# Mutating a minibinder against Opacity protein

The target is Opacity protein from Gammaproteobacteria, possibly a single domain of it.

Target sequence: MLRWLPAVLLGWLVVPLASLYAYDDYDAIHSYVSGGLHHWSSEDSSAQGLKIRFGQQLNAFVGAEMHFAIGGEDPDTETSLDRLFGLYAKFILPLDSFSPYVKLGGTSASLSTAGESSSDFEMSYGLGAEFNITDRFFVDLEYMVYLETATLELEGFTLGIGYRLP

Starting binder: DEERRRIAQLVRILYFLAAMFFFFYVFGPDNNEDNKKAKRAALRGALKLVEEILEILDNVEPDEDVEEMKEILRAHREVLRELLAQ

All structures and binding outcomes here are computed predictions, with no experiments behind them.

## 1. F27N

The complex between the target and the F27N variant is predicted to be far less tight than that of the starting design, our initial reference. Binder F27, at the end of helix 1, lies against target F68 and F85, and its backbone hydrogen-bonds to target S108. With asparagine, the binder cannot be placed reliably. Presumably a small polar amide is a poor substitute for a ring on this aromatic patch, so F27 stays.

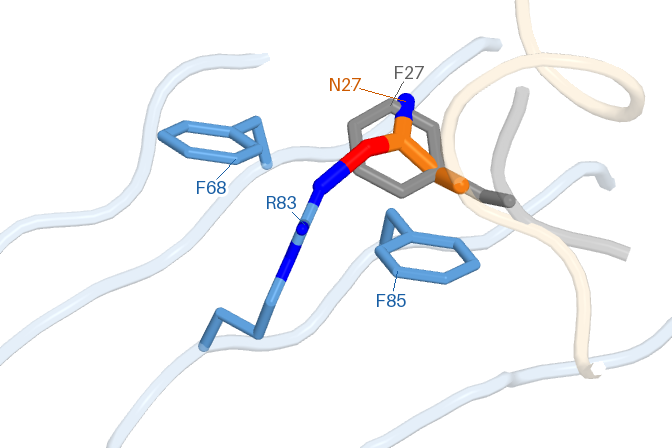
Binder F27N with target F68, R83 and F85, showing the old side chain in gray, the new one in orange and target residues in blue. Here and below, any dashes link polar atoms that lie close in one sampled model; the text goes by what most predictions agree on, which may be fewer bonds.

## 2. Y15H+F23A

The predicted grip of the Y15H+F23A variant on the target tightens. In helix 1, Y15 rests against target W12, V15 and L17; histidine keeps the W12 contact, adds a hydrogen bond to it and meets target P16. F23 spans target L9, W12, M66, F68 and F85, whereas alanine retains just F85 from that set.

Meanwhile, binder F27 gains target L9 and binder L80 gains target W12, although some contacts go, including the bond to target S108. Smaller side chains may let the helices settle differently, but neither mutation can take the credit alone. This becomes the reference.

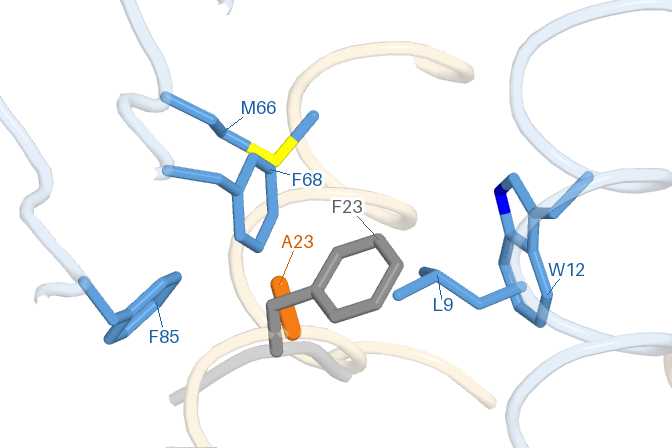
Binder F23A with target L9, W12, M66, F68 and F85.

## 3. A8M

Provided A8M is present, the binder's hold on the target is expected to loosen. Neither side chain makes a lasting target contact from this helix 1 position. Nearby, binder Q9 loses its packing against target I29, while binder R12 gains a hydrogen bond to that residue's backbone. The added bulk may shift the local fit, though the contacts give no clear cause. A8 stays.

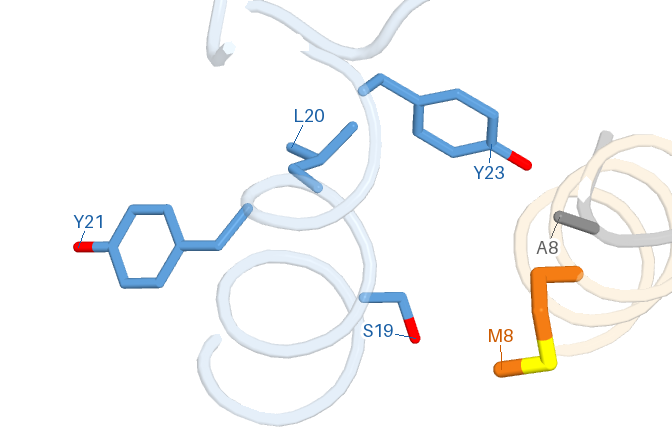
Binder A8M with target S19, L20, Y21 and Y23.

## 4. L73M+R74E

With L73M+R74E, binding to the target holds steady, per the model. Neither helix 3 position engages the target consistently before or after, which may be why even a charge reversal is tolerated. Binder A18 and A19 lose contact with target W12 at no evident cost. The reference is unchanged.

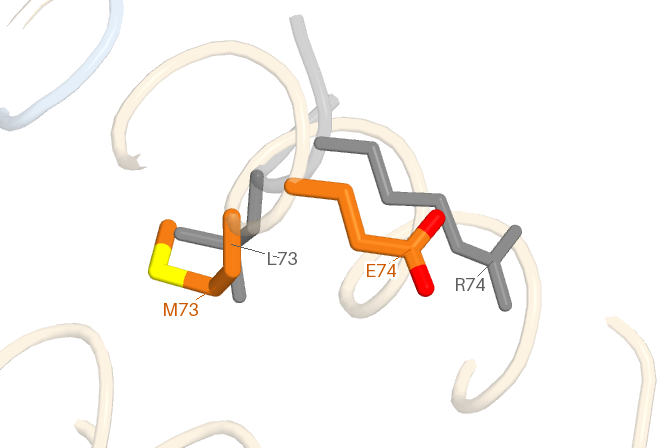
Binder L73M+R74E, with no target residue near enough to draw.

## 5. M20V+H76Y

When introduced into this binder, M20V+H76Y severely impairs predicted binding. M20 in helix 1 reaches target A64, M66 and L87; the shorter, branched valine misses A64. In helix 3, H76 touches target W12 and P16, while tyrosine keeps W12, gives up P16 and hydrogen-bonds to the backbone of target G11 and W12.

Binder F24 also loses target F121, and binder V26 picks up target P6. Poorer hydrophobic packing may outweigh the new bonds, but either mutation could be responsible. Both are dropped.

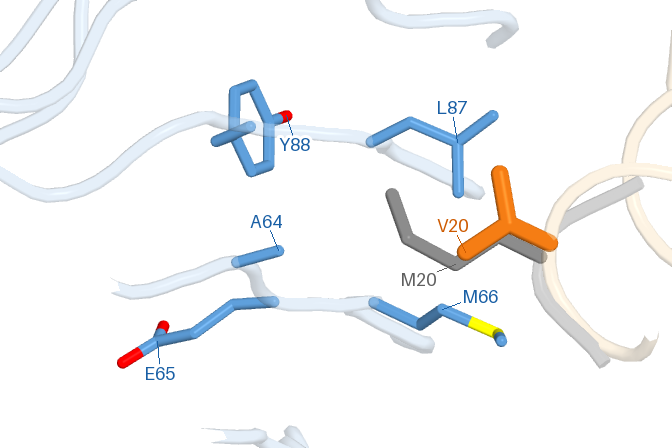
Binder M20V with target A64, E65, M66, L87 and Y88.

## 6. F16Q+A19Q

F16Q+A19Q in the binder: likely a far poorer binder than the reference, by prediction. In the middle of helix 1, F16 covers target F54, G55, Q56, A64, E65 and M66, and A19 sits against target W12. The mutant has no dependable bound arrangement. Polar glutamines probably suit these largely nonpolar surfaces badly, though their separate effects are unknown. The reference stands.

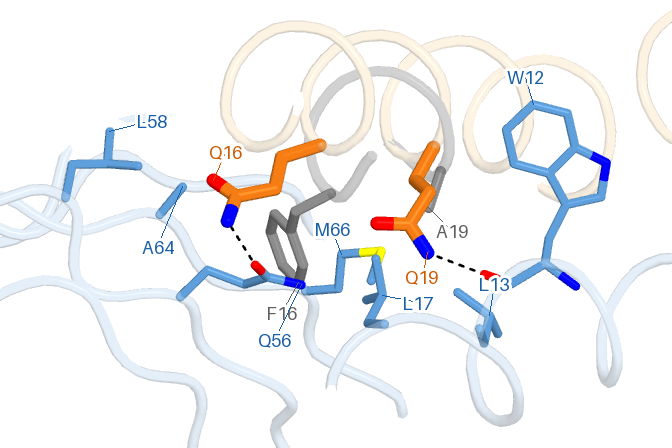
Binder F16Q+A19Q with target residues including W12, Q56, A64 and M66.

## 7. D65A

The modelled complex with the D65A variant is about as tight as the reference. Aspartate at this helix 3 position only grazes target S19, and alanine does the same. The carboxylate seems to contribute little here, and the mutation is not adopted.

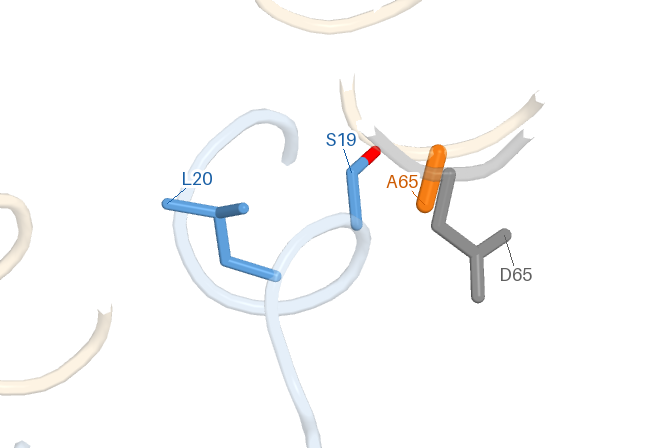
Binder D65A with target S19 and L20.

## 8. H15L+Q86V

The computed grip of the H15L+Q86V variant loosens. Binder H15 hydrogen-bonds to target W12 and nestles against W12 and P16. Leucine's side chain cannot make that bond and finds no stable partner. At the binder's C terminus, Q86V removes a faint contact with target M1, and elsewhere binder V26 loses target L5. Position 15 looks the likelier cause, but this pair cannot establish that. Neither is kept.

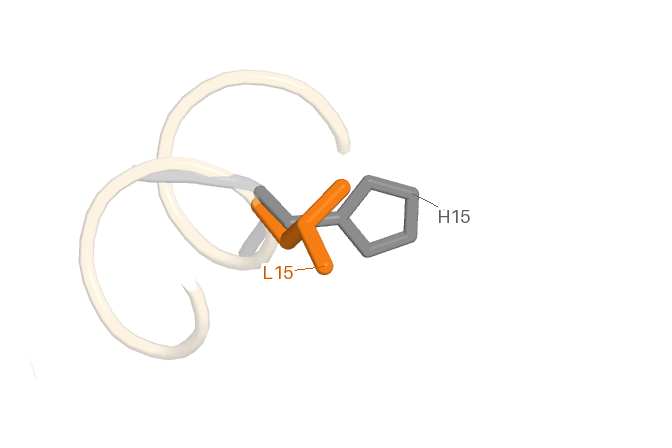
Binder H15L, with the old binder laid onto the new pose and no target residue near enough to draw.

## 9. M69F

Provided M69F is present, the binder's hold is predicted to stay about the same. M69 in helix 3 contacts target P16 and L20, whereas the more rigid phenylalanine merely brushes P16. Binder H76 gains a hydrogen bond to target W12, which may offset the lost packing. The reference keeps methionine.

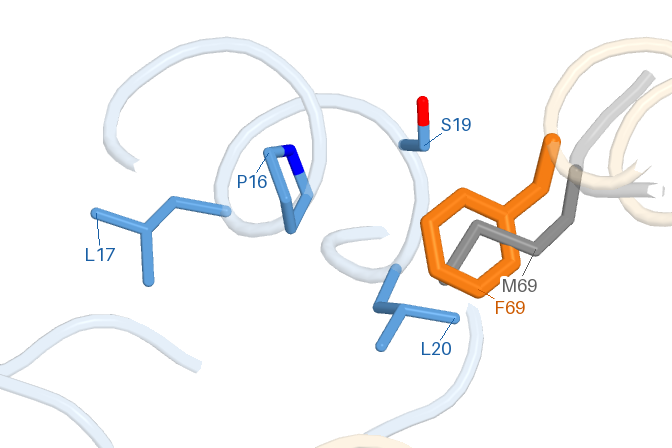
Binder M69F with target P16, L17, S19 and L20.

## 10. F21G+D65A

With F21G+D65A, binding to the target rises, per the model. Position 21 in helix 1 has no persistent target contact as either residue, and A65 only skims target S19 and L20. The gains lie near the binder's N terminus, where R4 meets target Y21, and R5 and Q9 meet target Y23.

Since D65A alone is neutral on the same background, the benefit seems to need F21G, by itself or in combination. Glycine usually destabilizes a helix and might let this one adjust, but that is speculation. Both mutations enter the reference.

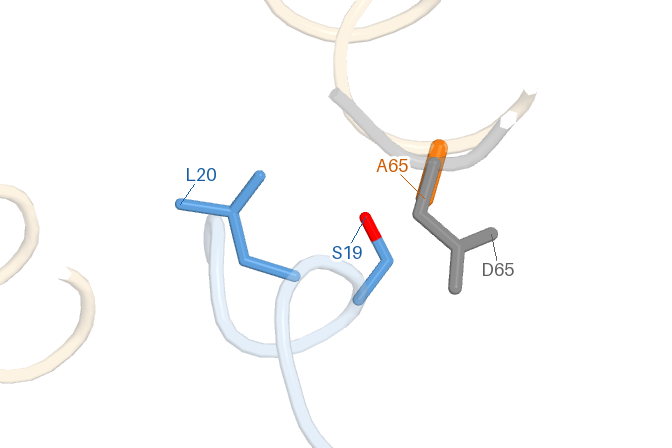
Binder D65A with target S19 and L20.

## 11. K37E

When introduced into this binder, K37E improves predicted binding. It reverses a charge in helix 2, where neither residue has a regular target partner. Elsewhere, the backbone of binder G28 gains a hydrogen bond to target S108 and binder V79 gains target V8, while binder A23 and F27 lose target L9 and P6, respectively. The effect appears indirect, and the contacts do not reveal how it arises. K37E is carried forward.

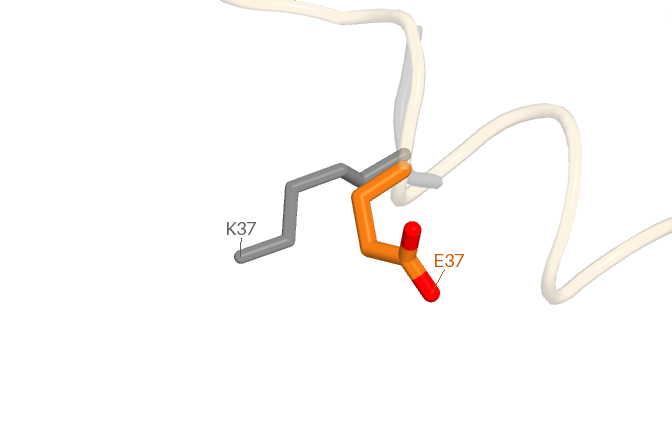
Binder K37E, with no target residue near enough to draw.

## 12. R4K+M69F

R4K+M69F in the binder: predicted to be on par with the reference. Position 4 in helix 1 stays positive and trades a glancing contact with target L20 for one with Y23. At position 69, phenylalanine keeps target V15 but loses L20.

Binder H15 gains hydrogen bonds to target W12 and binder R5 gains packing with target D27, while H15 loses target V15 and binder V79 loses target V8. These changes may roughly cancel, and the pair is set aside.

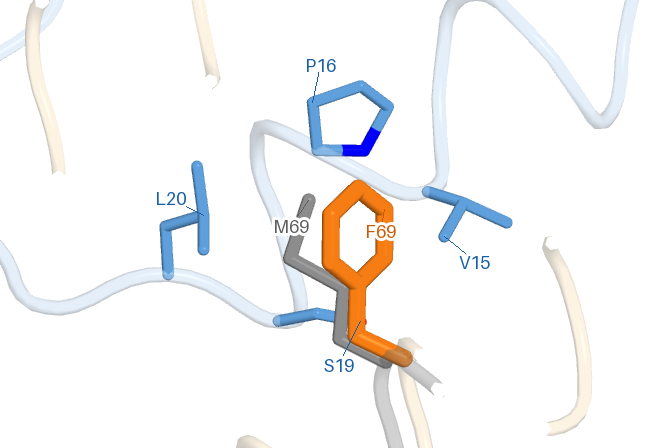
Binder M69F with target V15, P16, S19 and L20.

## 13. E68A+L73A

The complex with the E68A+L73A variant is computed to be about as tight as the reference. Neither helix 3 position holds on to the target, before or after trimming to alanine, so both side chains appear dispensable for the interface. The reference is unchanged.

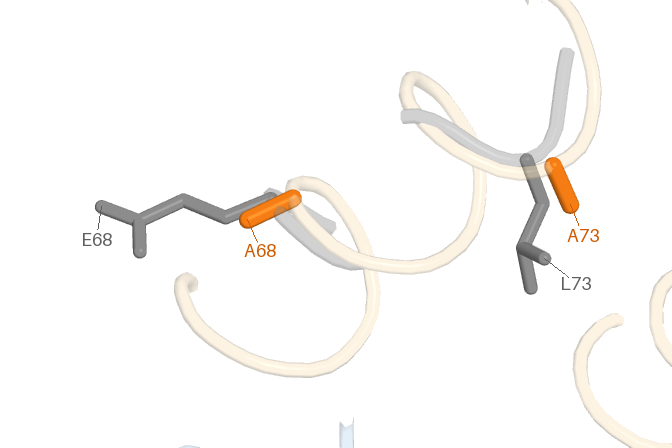
Binder E68A+L73A, with no target residue near enough to draw.

## 14. R4K

The modelled grip of the R4K variant neither tightens nor loosens. Arginine lightly touches target L20, and lysine lightly touches target Y21 and Y23. Either long, positive side chain seems adequate at this edge of the interface, and R4 stays.

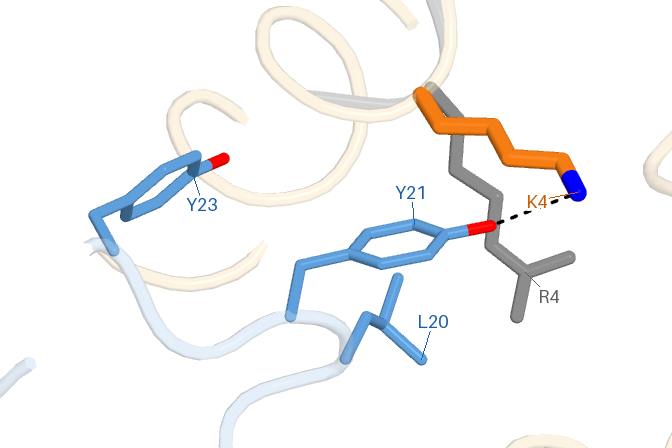
Binder R4K with target L20, Y21 and Y23.

## 15. M69R

Provided M69R is present, the binder's hold is expected to tighten. Arginine preserves methionine's packing against target V15 and L20 and adds a hydrogen bond to the backbone of target A18. Its flexible stem and hydrogen-donating tip plausibly suit this loop, a combination that methionine and phenylalanine lack.

Binder R12 also gains a bond to the backbone of target L17 and packing with target A18 and S19. In exchange, binder H15 loses target W12 and V15, and binder A18 loses target W12. M69R is kept.

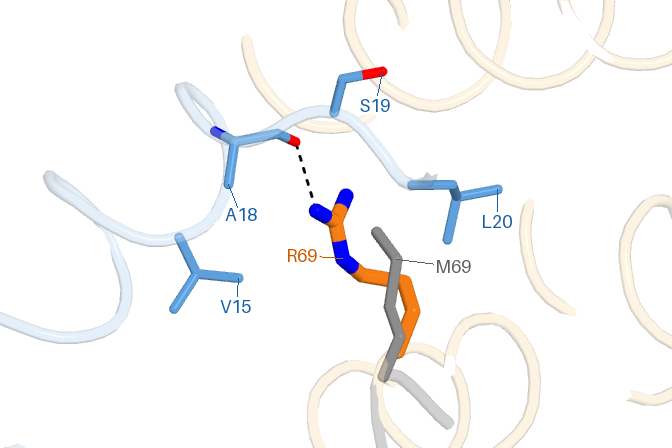
Binder M69R with target V15, A18, S19 and L20.

## What this target wants

The best design carries Y15H+F21G+F23A+K37E+D65A+M69R. It is predicted to bind far better than the start, with a confidently modelled interface.

Final binder: DEERRRIAQLVRILHFLAAMGFAFYVFGPDNNEDNKEAKRAALRGALKLVEEILEILDNVEPDEAVEERKEILRAHREVLRELLAQ

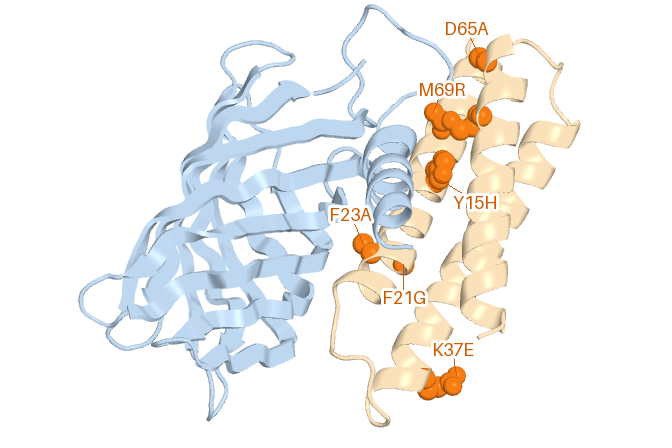
The final complex, with the target in pale blue, the binder in pale orange and side chains that differ from the start as orange spheres.

The predictions favor a hydrophobic face on binder helix 1: aromatic F16 and long, flexible M20 against the target's strands, F22 near target W12, F24 on target L87 and F121, and F27 on target F68 and F85. Small alanines fit at binder positions 19 and 23, alongside histidine at 15. From helix 3, H76 and L80 also contact target W12.

Around the target's loops, they favor long polar side chains. Binder R5 forms salt bridges with target D25 and D27, binder Q9 hydrogen-bonds to D27, and binder R12 and R69 bond to the target backbone. Binder G21 and E37 appear to help indirectly, while positions 4, 65, 68, 73 and 74 tolerate the substitutions tried.

They argue against polar amides on the hydrophobic face (F27N, F16Q+A19Q), methionine at position 8, and the pairs M20V+H76Y and H15L+Q86V.